# Fitting a nanobody to a flavin-nucleotide-binding protein

How do you grip a surface where greasy patches sit right beside charges? That was the problem posed by this site on a bacterial flavin-nucleotide-binding protein. Its helices and loops mixed proline, isoleucine and tryptophan with acids and lysines, so a binder had to cover hydrocarbon without stranding a charged group. Everything you will hear about structure and binding came from a predictive model, and none of it was measured at the bench.

Here is the target: MRRKEFEVRKKDQIEDVLKTAEVGYLAFNGPDGWPRITPLNFVYDGRVLWHGAIAGERFECLKADPRATFSAVGLYRYLPSHLASEENATSATAAFKSVLVRGRCRVIEDAEEKCAILNQIMAKYQPEGRYRKVSPQESIYSKVLLATGVYALTPEEMVGKFKFAQNKSEEDRRKIAAKLKEKGGPVDWIVAEEILKTLS

And here is the starting nanobody: QVQLQESGGGLVQAGGSLRLSCAASGYDVRFLLMGWYRQAPGKEREFVAAIISPSDIAYADSVKGRFTISRDNAKNTVYLQMNSLKPEDTAVYYCAAGRRISSEPDYWGQGTQVTVSS

In silico complex, binder last:
């Protein structure tokens, strides 16, 4: 296998991105040979979990072929070229943590499990509450629970790509990290420390 | 608009501990870069700690091993646990927040005073 300095295989590091990313993207096969990609609000509990319509193109495509790839980005910072060079634009890059999850989608059929997942989604995106907890026993939810699908992607393969200037010289990595710390923003300090870790 | 309110500052003896809180409103702290800065009299404001996620945390060298930044998503609040405090830690502590792509904090709290007596 070709070894790449950006590749991450440690499960805990990949899962941290999945647990903290705001949105992700689900890619799946279309019948016309063109790939589909849609953004998802999701939660991660060892599976990628979301809700959606029980009809429409995504539903029919995944019914026909349940294979999907899910991607999310956690940390991201554009690194302008002038952090390394005042003249050479090719010094520009980005620092980021991204993950790619391949697996198979399936429908969650159990009413109690559906509601538990829906409440997890609500807690992630609406932590302030101000809604009645979703339950199969609540009459206000009876119609919507029949019309709403809850889906899981079970991971079969996971890989991260964590890029922190590992392909640059040690001199450039130190220079970039020092300049990021001069500006003093929270993302800059976190990225600077990740870059410096690549030197050891 | 994000608003930040610090609390938990005060007077403490050297070697003691304090926990600062930063309550955020107007946006979810899970999707912000949250951090702490401090400014001692006659000095420039300096970085203390930042958090994006449990794996994406940074500390200034002067506080590593003594300070811990953490987040409570249910309360939309970020904390700074400050242990083994030294007189050199005396400063006004500011909560700061920024969007993940910003290089500088977009929002600042009003600050809370921490005074460490010898």

We'll number residues sequentially along each chain, without an antibody numbering scheme. At the outset, the nanobody's CDR2 reached from target Asp16 and Thr20 across to Pro186, Trp189 and Ile190. CDR1 met target Glu22, Lys124, Pro186 and Val187, while CDR3 and the framework added further contacts. Every mutation was in the nanobody, and each round was built on the running best and compared with it.

## Round 1: I57N and S103N

With I57N in CDR2 and S103N in CDR3, predicted affinity stayed about level. Asn57, like the isoleucine, only grazed the target. Ser103 had made a backbone hydrogen bond with target Gly185, whereas Asn103 rested against that glycine and hydrogen-bonded to Asp188. Meanwhile, the nanobody's Tyr37 lost its bond to target Gly184. This looked like an even trade, and we kept the starting design.

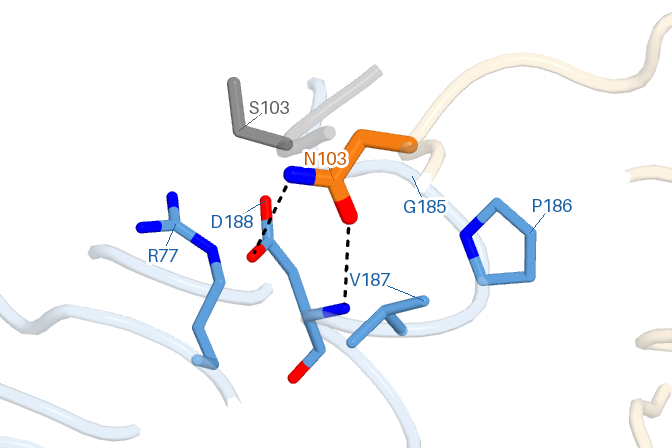
S103N near target Gly185 and Asp188, with the old side chain gray, the new one orange and target residues blue. These views use one predicted model apiece and draw its polar contacts as dashes; only those that persist from model to model count as bonds in the text.

## Round 2: F31L and S53T

Pairing F31L in CDR1 with S53T in CDR2 made little difference to predicted affinity. Phe31 had leaned on target Glu22, and Leu31 settled against Thr20 and Lys124. Thr53 touched target Asp16 and Thr20 but lacked the serine's hydrogen bond to Asp16. Neither mutation was retained.

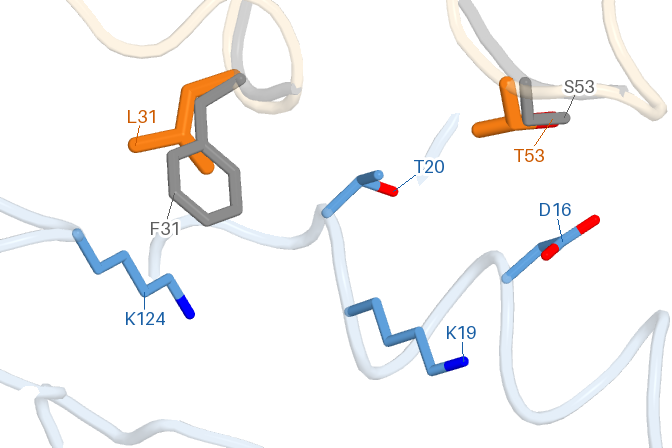
F31L and S53T near target Asp16, Thr20 and Lys124, with the old binder laid onto the new pose.

## Round 3: I57W

I57W, on its own, raised predicted affinity. Ile57 had just brushed target Ile190, and the larger tryptophan extended toward Glu193 and Lys197 too. An indole can lie along the hydrocarbon stems of such charged residues, but these contacts were faint and do not fully explain the gain. Over in CDR1, Phe31 moved from target Glu22 to Thr20. Trp57 entered the running best.

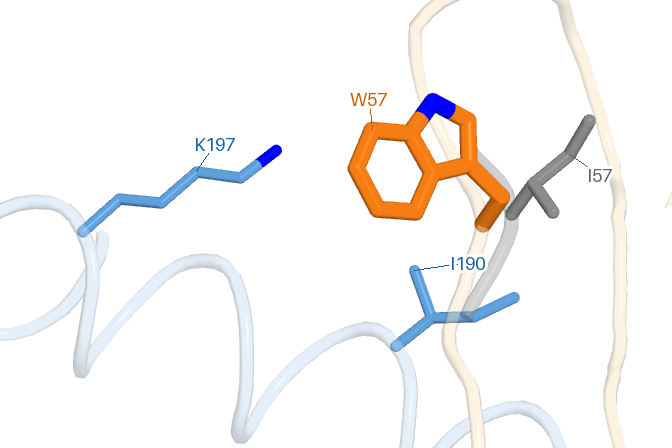
I57W beside target Ile190 and Lys197.

## Round 4: A58P

Next door in CDR2, A58P sent predicted affinity sharply down, and the model could no longer place the nanobody reliably. Ala58 had nestled against target Trp189 and Ile190. Proline removes a backbone NH and restricts the chain's geometry, so it may have distorted this stretch. We kept the alanine.

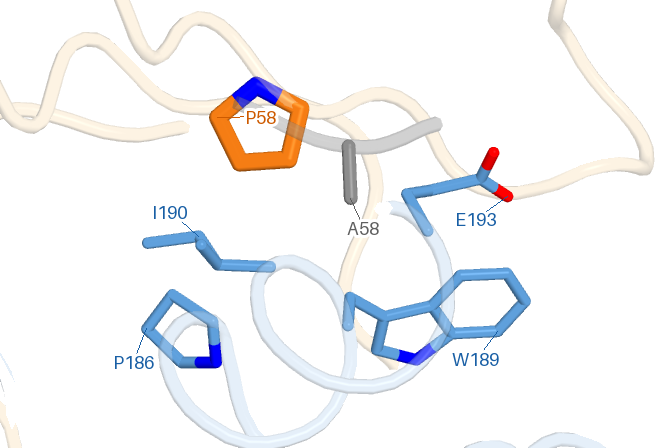
A58P with target Pro186, Trp189, Ile190 and Glu193.

## Round 5: S55N and R100K

Predicted affinity hardly moved with S55N in CDR2 and R100K in CDR3. Asn55 preserved the serine's backbone and side-chain hydrogen bonds to target Asp16 and fitted more closely against it. Arg100 had hydrogen-bonded to target Thr20, but the lysine found no lasting partner. Either the effects offset each other or both were small, and the running best stood.

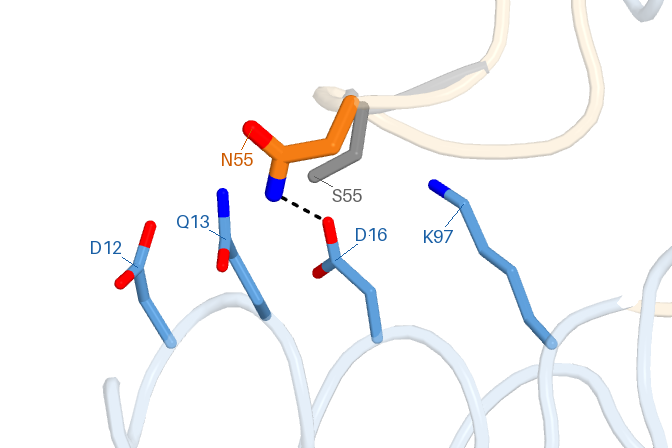
S55N among target Asp12, Gln13, Asp16 and Lys97.

## Round 6: S53A and A58T

Two CDR2 mutations, S53A and A58T, brought a steep fall in predicted affinity and left no trustworthy pose. The first removed a hydroxyl beside target Asp16. The second put a branched, polar side chain where a methyl had met target Trp189 and Ile190. Either could have been responsible, and both were dropped.

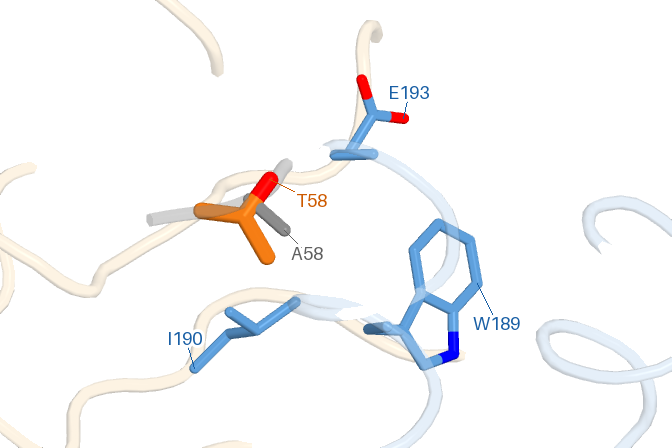
A58T facing target Trp189, Ile190 and Glu193.

## Round 7: A58G

A58G left predicted affinity essentially unchanged. Without the methyl, the position only skimmed target Trp189, Ile190 and Glu193, and the nanobody's Asp61 no longer sat near the similarly charged Glu193. Apparently the methyl was dispensable, which suggests that the earlier trouble here had more to do with shape or backbone geometry. Ala58 stayed.

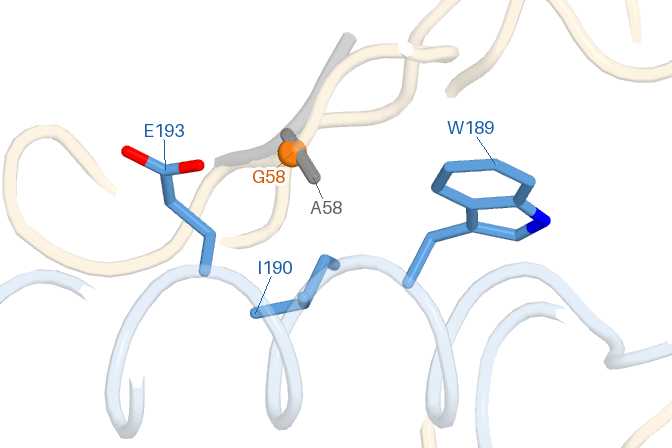
A58G facing target Trp189, Ile190 and Glu193.

## Round 8: A50P and A58G

When A50P accompanied A58G, predicted affinity plunged and no dependable complex emerged. Both CDR2 alanines had touched target Ile190, with Ala50 also meeting Pro186. Since Gly58 alone had been tolerated, suspicion fell on the proline, which could have strained the strand leading into the loop. The pair was discarded.

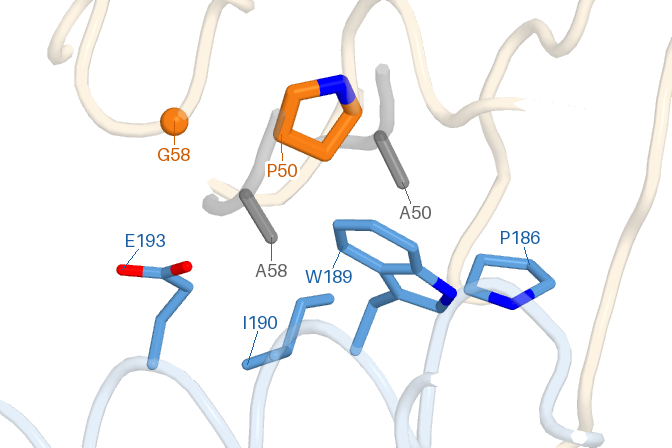
A50P and A58G with target Pro186, Trp189, Ile190 and Glu193.

## Round 9: I51L and R99H

I51L in CDR2 and R99H in CDR3 gave about the same predicted affinity as the running best. Leu51 picked up a glancing contact with target Ile190, and His99 lost the arginine's faint one with Glu22. The nanobody's Arg30 regained a hydrogen bond to target Lys124, while Ser55 lost its backbone bond to Asp16. We carried neither mutation forward.

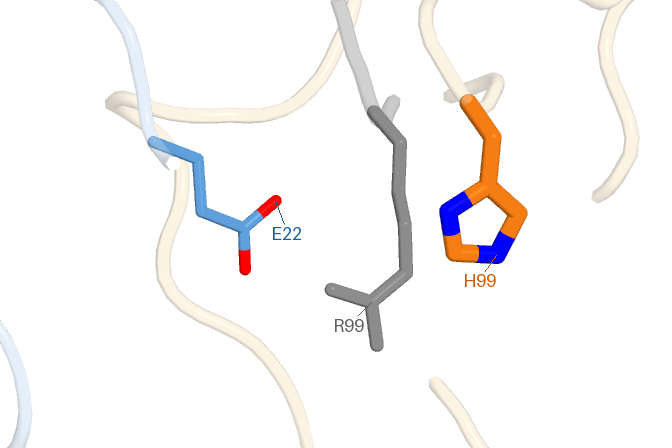
R99H near target Glu22.

## Round 10: G26V and A58Y

Predicted affinity fell with G26V in CDR1 and A58Y in CDR2. Val26 made firmer contact with target Pro127 than glycine had, and Tyr58 traded Trp189 for a hydrogen bond to Glu194. But the nanobody moved, and its Leu33 came away from target Pro186 and Val187. The added bulk may have bought local contacts at the expense of the overall fit. Both mutations were set aside.

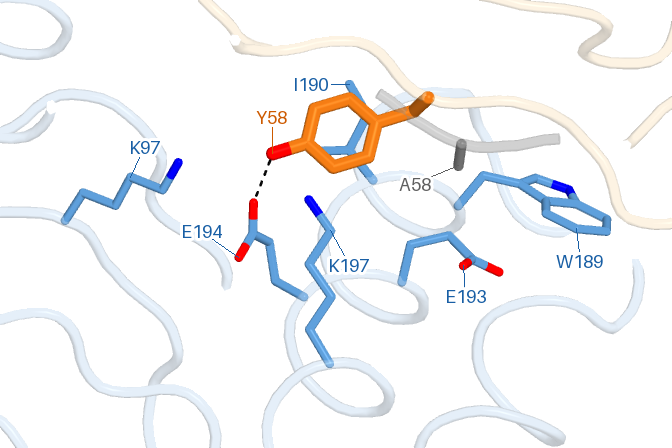
A58Y among target Trp189, Ile190, Glu193 and Glu194.

## Round 11: P54A and G98Q

With P54A in CDR2 and G98Q in CDR3, predicted affinity rose. Ala54 touched target Asp16 more lightly than proline had. Gln98 reached target Pro186, where glycine had offered nothing, although the nanobody's Ala50 loosened its hold on Pro186 and Ile190. The new contact or a more flexible CDR2 might have helped, and we cannot separate the two. Both joined the running best.

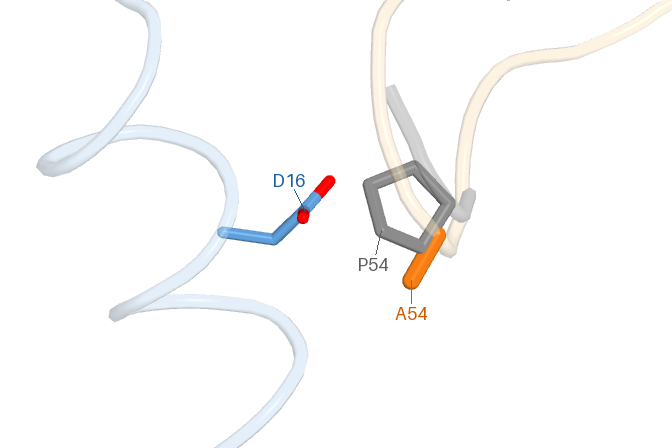
P54A beside target Asp16.

## Round 12: D28T and L32A

The CDR1 pair D28T and L32A lifted predicted affinity. Asp28 had simply rested against target Pro127, while Thr28 added hydrogen bonding to its backbone, including a backbone-to-backbone link. A neutral side chain plausibly suited that spot near target Glu128 better than an acid. Position 32 had no persistent contact either way, though it might have shaped the loop. Farther off, Trp57 now lay firmly against target Glu193 and Lys197, and Ile52 met Thr20. Both mutations were kept.

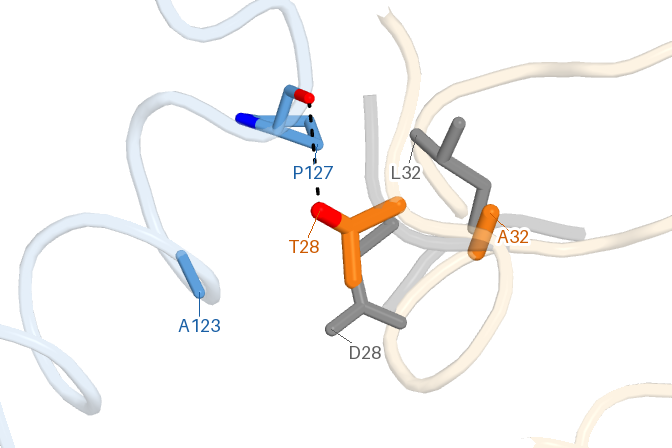
D28T and L32A, shown with target Ala123 and Pro127.

## Round 13: V29I and S53T

V29I in CDR1 together with S53T in CDR2 produced a rise in predicted affinity. Thr53 kept the serine's hydrogen bond to target Asp16 and added close contact with Asp16 and Thr20, as its extra methyl would allow. Neither residue at 29 engaged the target consistently. Remember that S53T had brought no gain alongside F31L, so any benefit seemed to depend on context, and Ile29 may have contributed indirectly. The running best took both.

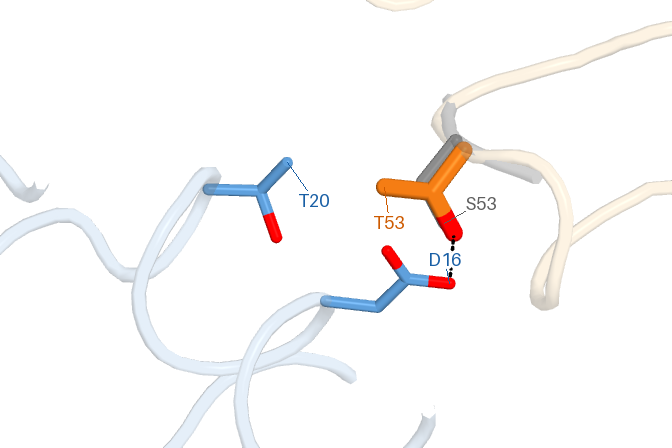
S53T beside target Asp16 and Thr20.

## Round 14: A50P

A50P, now by itself, cut predicted affinity drastically. The proline actually pressed more closely on target Pro186 and Ile190 than alanine had. Yet in CDR1, Tyr27 lost target Pro127, Thr28 lost its backbone link to that residue, and Phe31 left Ala123. A change at the base of CDR2 seemed to have unseated a distant loop. Ala50 remained.

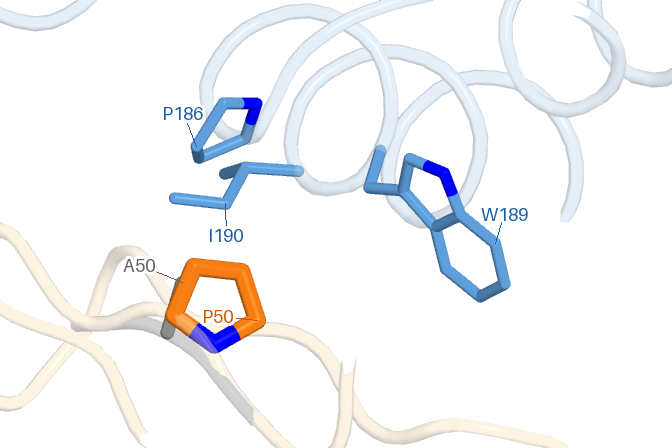
A50P near target Pro186, Trp189 and Ile190, with the old binder laid onto the new pose.

## Round 15: A50T and D56I

A large drop in predicted affinity followed A50T and D56I, both in CDR2. Thr50 sat more tightly against target Pro186 and Ile190. Ile56 touched Ile190 and escaped the aspartate's likely repulsion from target Glu194, but it gave up the salt bridge to Lys97. Nearby, Ser55 lost its backbone bond to target Asp16. Crowding at 50, the missing charge pair or both could explain the result, and neither mutation survived.

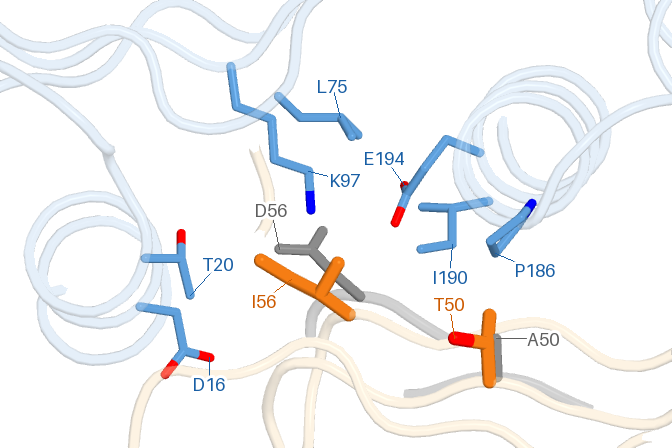
A50T and D56I with target Asp16, Lys97, Pro186, Ile190 and Glu194.

## Round 16: Y27Q and F31L

Y27Q and F31L, both in CDR1, lowered predicted affinity greatly. Tyr27 had covered target Pro127 and Glu128, which glutamine scarcely reached. Leu31 kept target Lys124 but exchanged Ala123 for Thr20, and the backbone link from Thr28 to target Pro127 disappeared. F31L had been tolerated in an earlier pairing, so the tyrosine was the likelier loss, though the background had changed since then. We kept both aromatic residues.

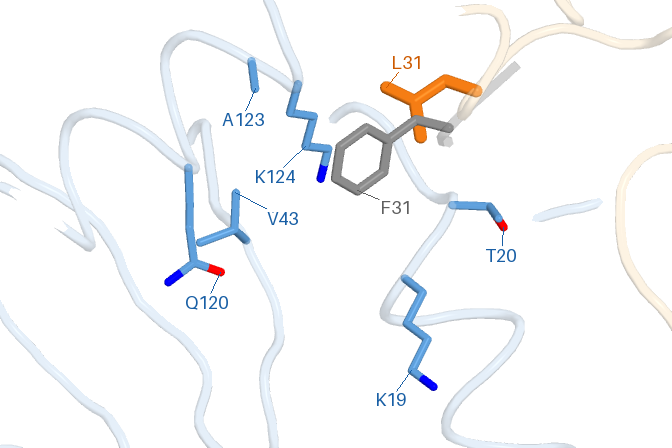
F31L among target Thr20, Ala123 and Lys124.

## Round 17: W57I and Q98G

W57I and Q98G restored two starting residues, and predicted affinity declined. Ile57 merely brushed target Ile190, where tryptophan had lain along Glu193 and Lys197, and Gly98 gave up a light touch on Pro186. The nanobody repositioned, pulling Tyr27 and Thr28 off target Pro127. This agreed with the earlier gain from Trp57 alone, but left the share of Gln98 unresolved. The running best was unchanged.

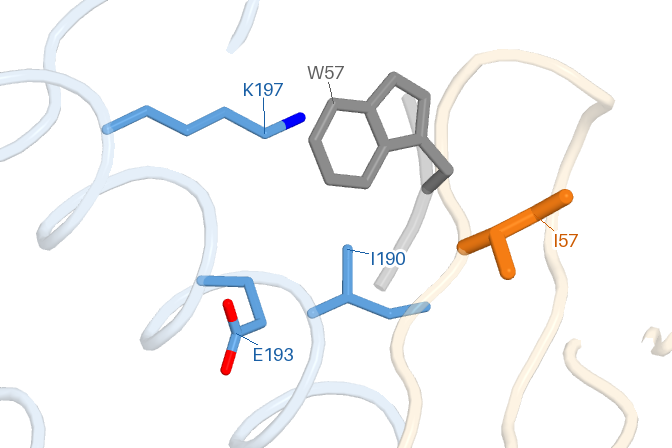
W57I with target Ile190, Glu193 and Lys197.

## Round 18: Y27R

With Y27R in CDR1, predicted affinity fell a long way. You might expect an arginine to pair with target Glu128, but it held on to neither that residue nor Pro127. The binder sat differently, Thr28 lost its backbone link, and Phe31 left target Ala123. As with glutamine, a flexible polar chain apparently could not replace a flat ring against proline. Tyr27 stayed.

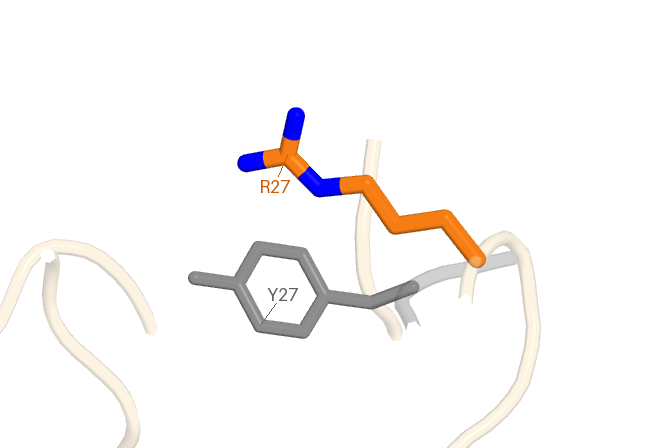
Y27R with the old binder laid onto the new pose and no target residue near enough to draw.

## The final design

The overall best came from round 13 and carried D28T, V29I, L32A, S53T, P54A, I57W and G98Q. Its predicted affinity was far above that of the start, and its interface was modelled with confidence.

Here is its sequence: QVQLQESGGGLVQAGGSLRLSCAASGYTIRFALMGWYRQAPGKEREFVAAIITASDWAYADSVKGRFTISRDNAKNTVYLQMNSLKPEDTAVYYCAAQRRISSEPDYWGQGTQVTVSS

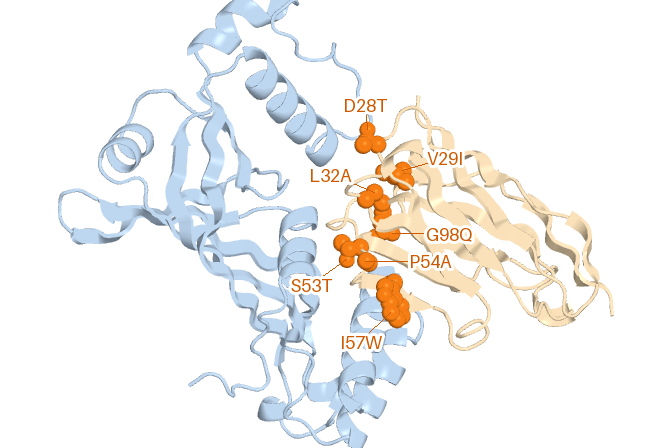
The whole final complex, with the target pale blue, the binder pale orange and side chains that differ from the start as orange spheres.

## What this target wants

So what did the predictions favor? In CDR1, they favored an aromatic ring at 27 over target Pro127 and Glu128, with Thr28 making a backbone hydrogen bond to Pro127 and Phe31 against Ala123 and Lys124. In CDR2, they favored small hydrogen-bonding residues at 53 and 55 for target Asp16, an aspartate at 56 for Lys97, and a broad tryptophan at 57 along Glu193 and Lys197. The evidence was cleanest for Tyr27 and Trp57, each of which was tested by a single mutation.

The hydrophobic patch of target Pro186, Trp189 and Ile190 was best served by keeping binder positions 50 and 58 small, with Leu33, Phe47 and Ile52 supplying the larger side chains. Around the rim, the nanobody's Asp61, Lys64 and Arg99 paired with target Lys181, Glu193 and Glu22, respectively, though those salt bridges were never tested in isolation.

The predictions argued against proline at 50 or 58 and against flexible polar replacements for Tyr27. Less firmly, they discouraged branching or bulk at 50 and 58, removing the hydroxyl at 53 and removing the charge at 56. Above all, they disfavored tightening one contact at the cost of dislodging the rest of the interface.